# Reshaping a minibinder against a DUF4440 protein

We begin with a helical minibinder of 66 residues, lying with its fourth helix against a DUF4440 domain-containing protein from Acidobacteriaceae. Every structure and outcome here is a computational estimate, and none has been measured.

Our starting design: MSMEDFEKIVEFFKERMTVDQILEFIDNITDEDKKAVREELKKLGLDLSEEELEAVLRQVKYYFQN

Its target: MNTAETLRELEEQLLDSSIRKNAEAISSLLAEDFQEFGSSGRVFSKPEIIATLQTESPARLSLGHFHAQLLANNIALITYRSRREEPGMPAIETLRNSIWVVRDGHWRLLFHQGTRALESPANDTQLRNEP

This is the structural model for those sequences.
Amino acid sequence: MNTAETLRELEEQLLDSSIRKNAEAISSLLAEDFQEFGSSGRVFSKPEIIATLQTESPARLSLGHFHAQLLANNIALITYRSRREEPGMPAIETLRNSIWVVRDGHWRLLFHQGTRALESPANDTQLRNEP
Amino acid sequence: MSMEDFEKIVEFFKERMTVDQILEFIDNITDEDKKAVREELKKLGLDLSEEELEAVLRQVKYYFQN
């Protein structure tokens, strides 16, 4: 499996509802100095994001337009568009970037940022998981 | 529900509360609060069932939490 496929699978784990509620699983994917800038304008530390995920309602989260760029052998920039689906509601779509780093032989998420898609995200009917 | 209707609900909350207040309100929402929200949304032309309100609150929470 190449590095891009590995990082895509790690990003997909972070979107999986069962993994999101598993504090140990999330903690193993995040660097100790992890930080997130949320699409709401909030800033999260590693403990804060783990706590937030514990109270989250389960929903289908998926990604599309996935792109991975190795900045160095041990540093990757990831971009994608996520989609949260709640039955009966319009989907929420978020533009996302991630910085992954290798720490102790394992890829760890160092930084994540979400940017809320503008008022017409439903117009992008081609957003889906890429092969 | 349409994206236009969802956006009206998002604006309803934003006009009245900060993001942190919205999240705290939803996390501690009572049956009385739900009834009040349903009545206010009805004034905006949005007549939601209890199930629809629950779904909307989950989606609004996600919208503001992330």

At one end, the binder's M1, M3 and F6 meet the target's stretch from G88 to I92. Along helix 4, the binder's R58 forms a salt bridge with target E86, Q59 hydrogen-bonds to target R84, and Y62 and Y63 rest against target I92. At the far end, the backbone of the binder's N66 pairs with target S39 and S40.

Each candidate is made from, and compared with, the best design so far, which we call the baseline. Swaps always name binder residues.

## Candidate 1

M1G, Y62E and F64L together give a large predicted loss. No reliable placement emerges, so we have only the old contacts to read. Y62 lies against target L61, R84 and I92, and M1 against target M89. Stripping away that packing is a plausible cause, though we cannot separate the swaps.

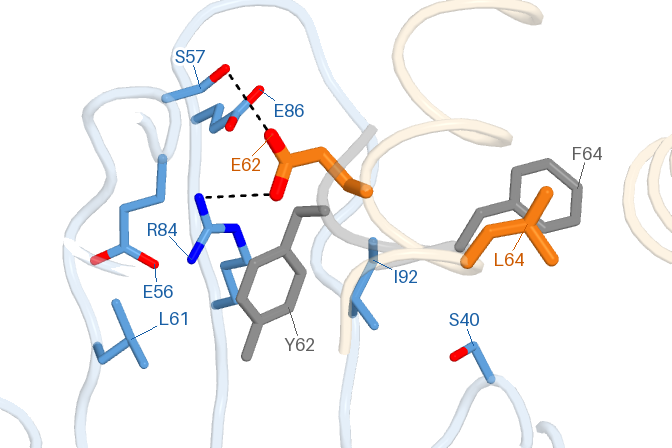
Y62E and F64L, with old side chains gray and new ones orange, appear with target residues in blue, including S40, R84 and I92. Dashes in these pictures mark polar contacts in a single prediction; the description keeps to bonds found in a majority of the models.

## Candidate 2

With S2G, M3L, E7Q and V56I, the design scores below the baseline. In helix 1, methionine 3 rests on target P90, which leucine only grazes. Position 56 keeps its contact with target M89, and positions 2 and 7 hardly engage the target. The looser fit at the proline may be the cost.

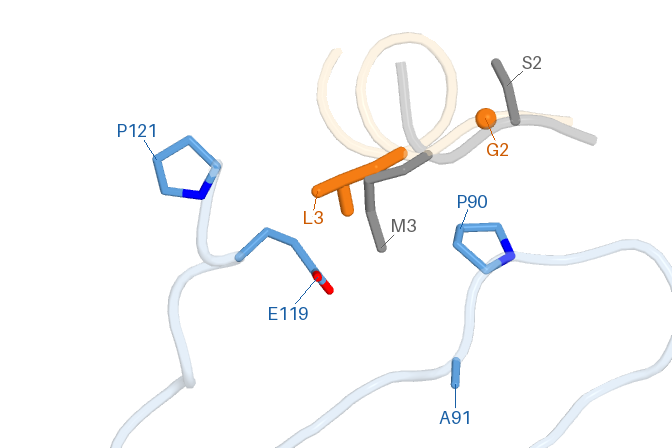
M3L and S2G are shown with target P90, A91 and E119.

## Candidate 3

M3Q with V56A brings a predicted gain. Glutamine lies on target P90 as methionine does, and alanine, though smaller than valine, still reaches target M89. With the partners unchanged, the contacts do not explain the improvement. Both swaps enter the baseline.

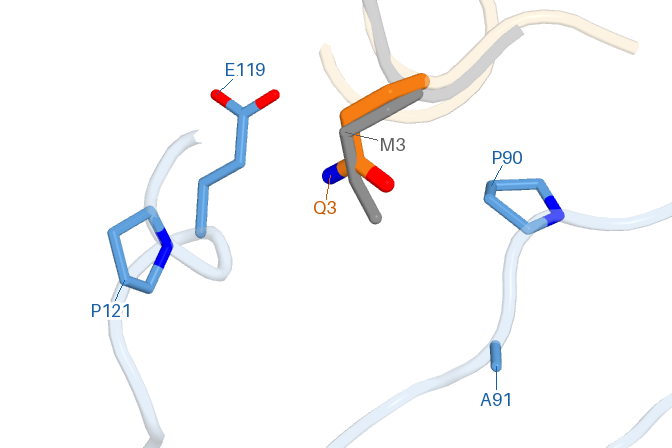
Here is M3Q with target P90, A91 and E119.

## Candidate 4

Next come K14E, E54K and N66F, and the calculation favors them. Positions 14 and 54 make no lasting contact with the target. At the binder's tip, phenylalanine keeps the backbone pairing with target S39 and S40 and adds packing against target I49, T52, L53 and E56. Nearby, the binder's Q65 gains a hydrogen bond to target T55.

Covering a partly hydrophobic patch with a ring is the likeliest explanation, although that swap is not tested alone. We carry all three forward.

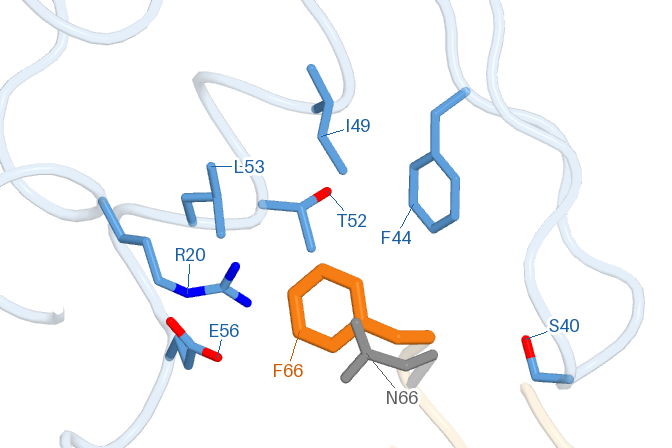
N66F is drawn with target S40, I49, T52, L53 and E56.

## Candidate 5

Q3R, A55K, R58E and F64Y make a much poorer predicted binder. R3 gains a salt bridge to target E119, but reversing the charge at 58 breaks the one to target E86 and may repel that acid. The binder's F6 also leaves target I92, and F66 loses its backbone pairing with target S40. An attractive new contact can come with a worse whole.

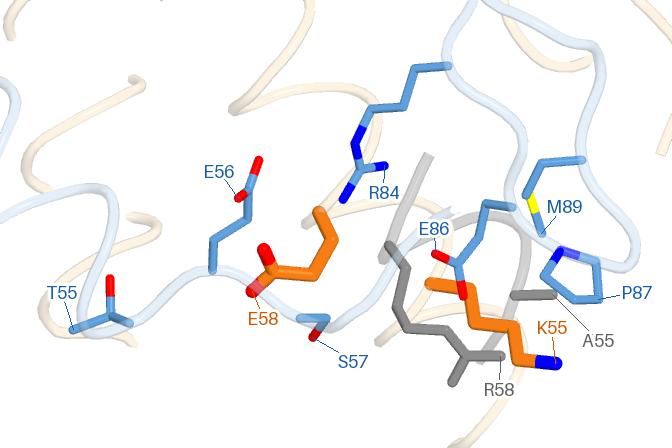
R58E and A55K appear with target S57, E86 and M89.

## Candidate 6

The pair R58Y and F66L is disfavored by the calculation. Tyrosine still lies against target S57 and E86 but has no charge for a salt bridge. Leucine touches target F44 and T52, giving up the ring's reach to target I49, L53 and E56. Either change could account for the loss.

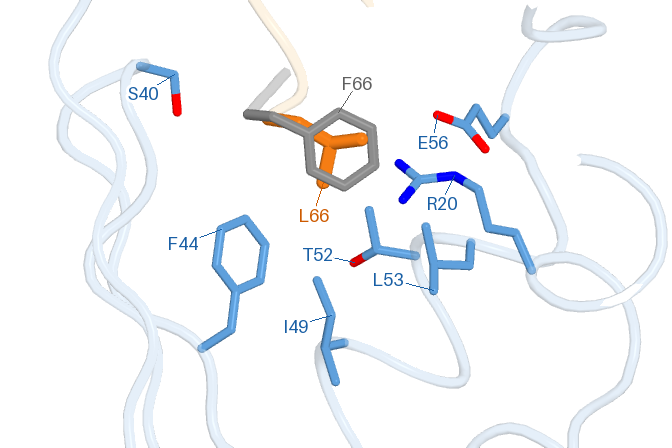
We see F66L with target F44, I49, T52 and L53.

## Candidate 7

L23A with Y62F scores about level with the baseline, which stays as it is. Alanine loses contact with target R42, while the binder's D20 picks up a salt bridge to it. Phenylalanine 62 gives up the hydrogen bond to target R96 but sits against target L61, R84 and I92. The ring may matter more than its hydroxyl, unless the changes are offsetting each other.

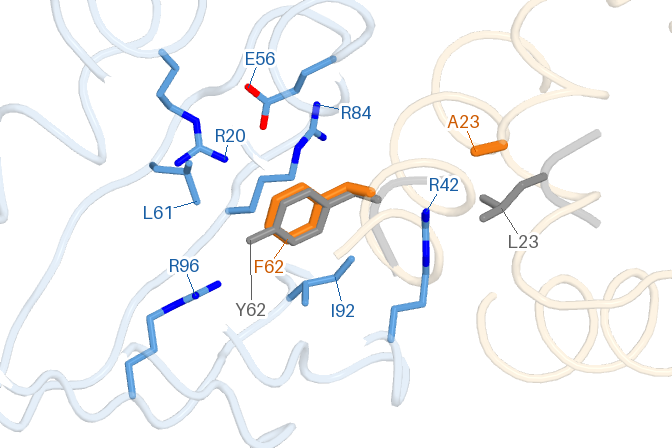
Y62F and L23A are shown with target R42, R84, I92 and R96.

## Candidate 8

F6E and F66K produce a large predicted loss. The model cannot settle where this binder sits. In the baseline, F6 covers target P90 and I92, and F66 covers target I49 and L53. Charged groups are costly to take out of water, so they probably suit these nonpolar surfaces poorly.

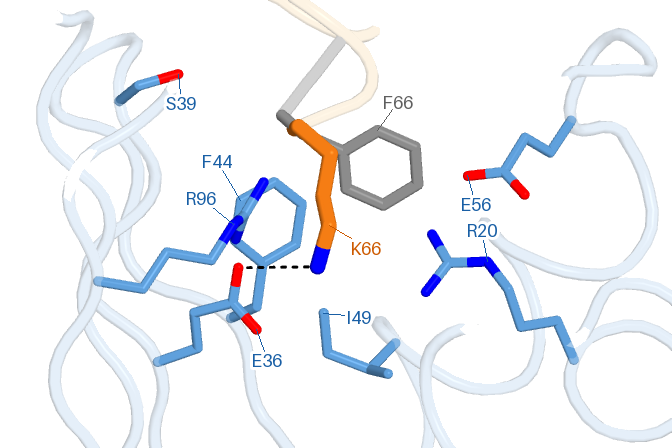
F66K is drawn with target F44, I49 and E56.

## Candidate 9

Combining F6M and A55I scores far below the baseline. Methionine keeps target P90 but loses target I92. Isoleucine meets the same target residues as alanine, E86 and M89, yet the binder's R58 stops packing against that glutamate and F66 loses its backbone pairing with target S40. The missing ring or the added bulk may shift how helix 4 sits.

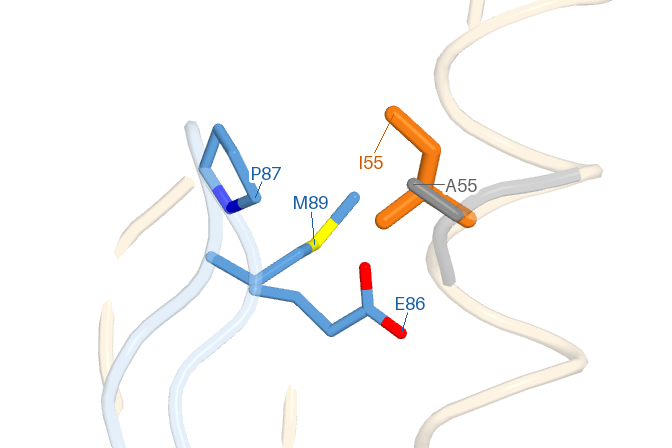
A55I appears with target E86, P87 and M89.

## Candidate 10

M1Y, A56F, Q59F and F66S are strongly disfavored, and no dependable complex is predicted. Phenylalanine cannot reproduce Q59's hydrogen bonds to target R84 and the backbone of target P90, and serine is too small to replace the terminal ring. Larger residues at 1 and 56 might also crowd target M89.

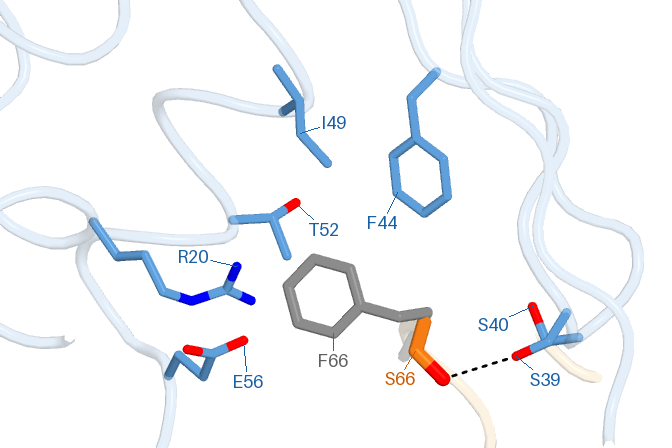
Here is F66S with target S39, S40, I49 and T52.

## Candidate 11

Now take Q59L, Y62N and F66Y, which yield a large predicted loss. Leucine keeps nonpolar contacts but forfeits glutamine's hydrogen bonds. Asparagine 62 bonds to target R84 while letting go of target I92 and R96. Tyrosine 66 preserves the ring's packing and bonds to target E56, though its backbone parts from target S40. Positions 59 and 62 look the likelier causes.

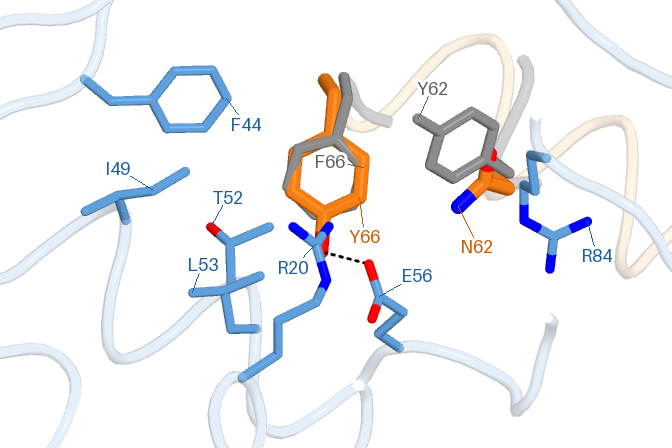
F66Y and Y62N are shown with target I49, T52, E56 and R84.

## Candidate 12

Y63E plus F66T is a far poorer predicted binder, with no trustworthy placement. The baseline's Y63 lies against target I92 and R116. A glutamate might seem a natural partner for that arginine, but both swaps remove aromatic surface, and we can suspect that charge does not make up for it.

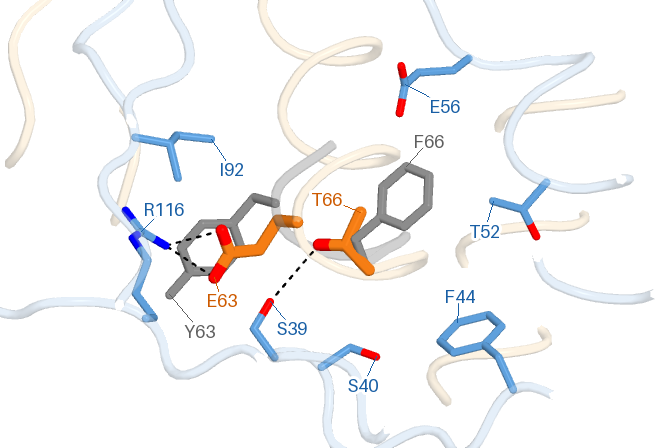
F66T and Y63E appear with target T52, E56, I92 and R116.

## Candidate 13

With Q3E, Q59G and F66K, the design scores far below the baseline. Its position on the target is uncertain, so we reason from chemistry. Glycine removes Q59's side-chain bonds and tends to destabilize helices, lysine replaces the terminal ring with a charge, and E3 may repel target E119.

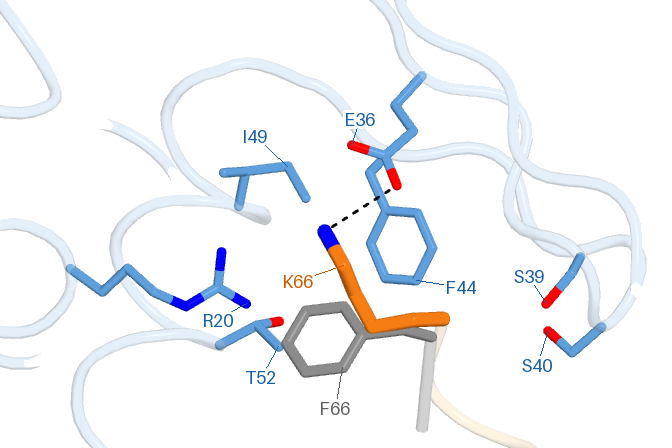
We see F66K with target S39, S40, F44 and I49.

## Candidate 14

The calculation strongly disfavors Q59N, K61M, Y62F and Q65L. The shorter asparagine bonds to target R84 and E86 but misses the backbone of target P90. M61 and L65 both lose hydrogen bonds to target T55. Since Y62F appears tolerated in candidate 7, these other polar losses are the stronger suspects.

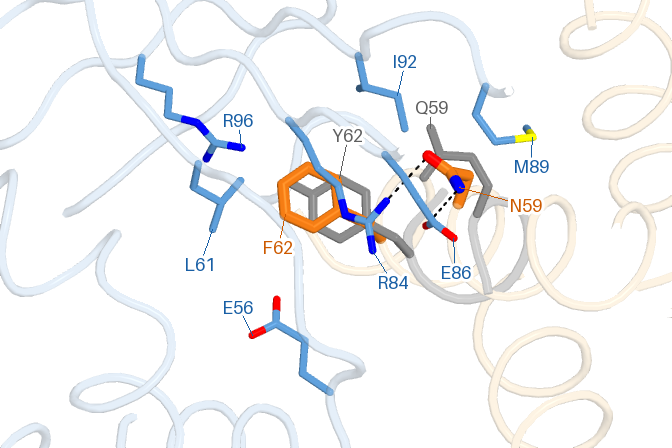
Q59N and Y62F are drawn with target L61, R84, E86 and I92.

## Candidate 15

K8R, E11D, V19D and L48I make a better predicted binder. Only position 19, in helix 2, comes near the target: valine brushes target R42, and aspartate brushes target S40 as well. Elsewhere, the binder's D20 gains a salt bridge to target R42, Y63 gains a hydrogen bond to target R116, and F64 takes over from Q65 in bonding through its backbone to target R42.

Extra negative charge near that arginine may help, but no swap is isolated. All four join the baseline.

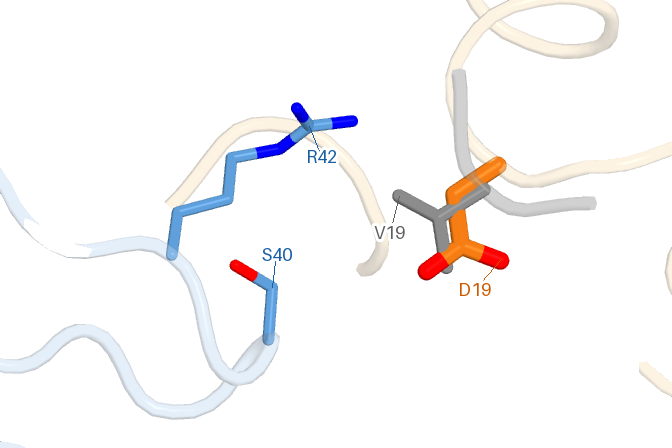
V19D is shown with target S40 and R42.

## Candidate 16

E7V and Q59L give a large predicted loss. Valine removes a negative charge near target E119, which should, if anything, help. Leucine fits among target R84, M89, P90 and I92 but cannot make glutamine's hydrogen bonds, and the binder's A56 loses touch with target M89. This suggests that filling the space at 59 is not enough.

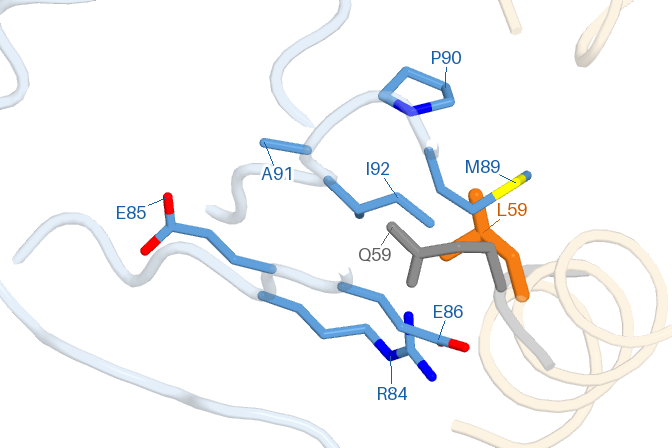
Q59L appears with target R84, M89, P90 and I92.

## Candidate 17

The set E7H, R58Q and K61Y scores far below the baseline. Neutral glutamine touches target E86 without a salt bridge, and tyrosine loses lysine's hydrogen bond to the backbone of target T55. Any relief from removing the acid at 7 seems outweighed by these losses along helix 4.

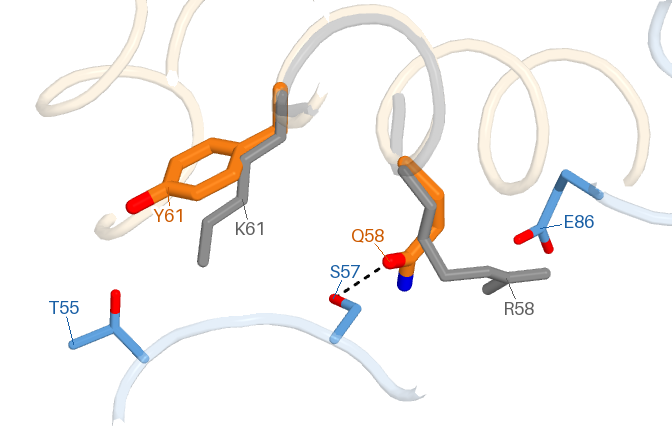
R58Q and K61Y are drawn with target T55, S57 and E86.

## Candidate 18

D19L with Q65V is strongly disfavored. Leucine settles against target R42 but removes the negative charge beside it. Valine contacts target F44 and T52, loses glutamine's hydrogen bond to target T55, and is less suited to a helix. Added nonpolar contact appears a poor trade for polar groups here.

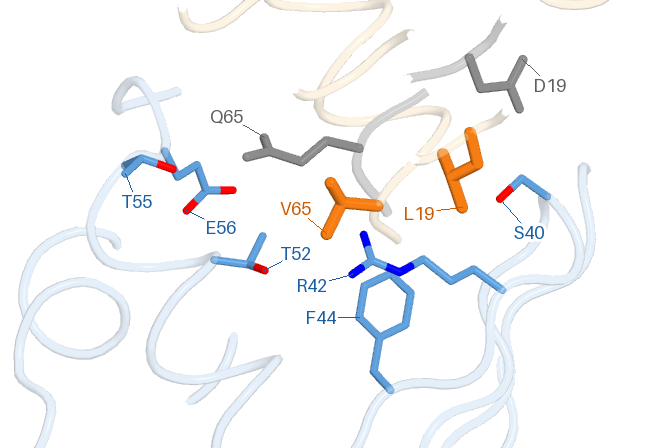
Here are Q65V and D19L with target R42, F44, T52 and T55.

## Candidate 19

A55I, R58K, Q59N and F64K result in a much poorer predicted binder. Lysine 58 keeps the salt bridge to target E86 but lacks arginine's packing, and asparagine again misses the backbone of target P90. Isoleucine adds contact with target E86, while position 64 keeps its backbone bond. Similar chemistry with a different shape may be insufficient at 58 and 59.

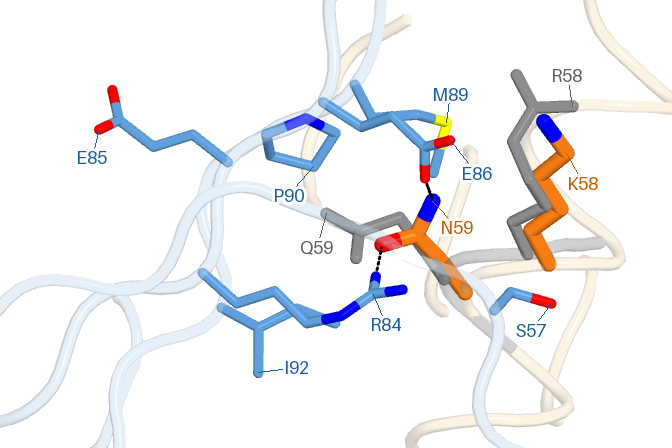
Q59N and R58K are shown with target S57, R84, E86 and P90.

## What the target wants

The best design is candidate 15, which scores far above the start. It carries M3Q, K8R, E11D, K14E, V19D, L48I, E54K, V56A and N66F.

Its sequence: MSQEDFERIVDFFEERMTDDQILEFIDNITDEDKKAVREELKKLGLDISEEELKAALRQVKYYFQF

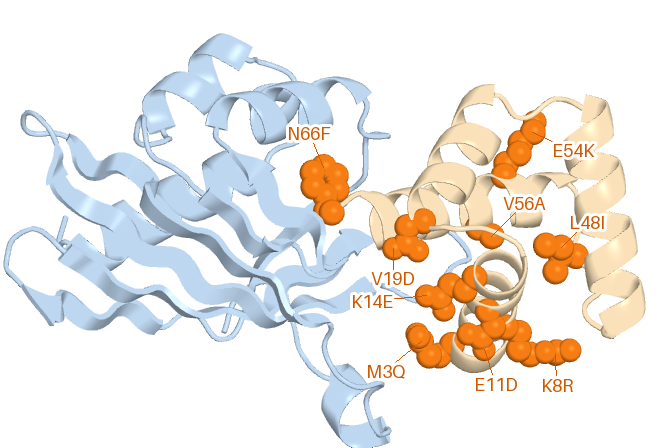
The whole final complex has the target in pale blue and the binder in pale orange, with side chains that differ from the start as orange spheres.

Because swaps come in groups, our lessons are inferences. The predictions favor an interface carried by helix 4 and the binder's tip. They favor arginine at 58 to pack and pair with target E86, and glutamine at 59 to span target R84 and the backbone of target P90. They prefer hydrogen-bonding side chains, K61 and Q65, toward target T55.

Around those polar contacts, they favor aromatic rings: F6 on target P90 and I92, tyrosine or perhaps phenylalanine at 62 on target R84 and I92, Y63 against target R116, and F66 over target I49, T52 and L53. Small alanines at 55 and 56 suit target M89, and acids at 19 and 20 suit the surroundings of target R42.

The calculation disfavors designs that trade those rings for small or charged residues, shorten Q59 or make it nonpolar, remove the positive charge at 58, or give up the hydrogen bonds at 61 and 65 for hydrophobic side chains.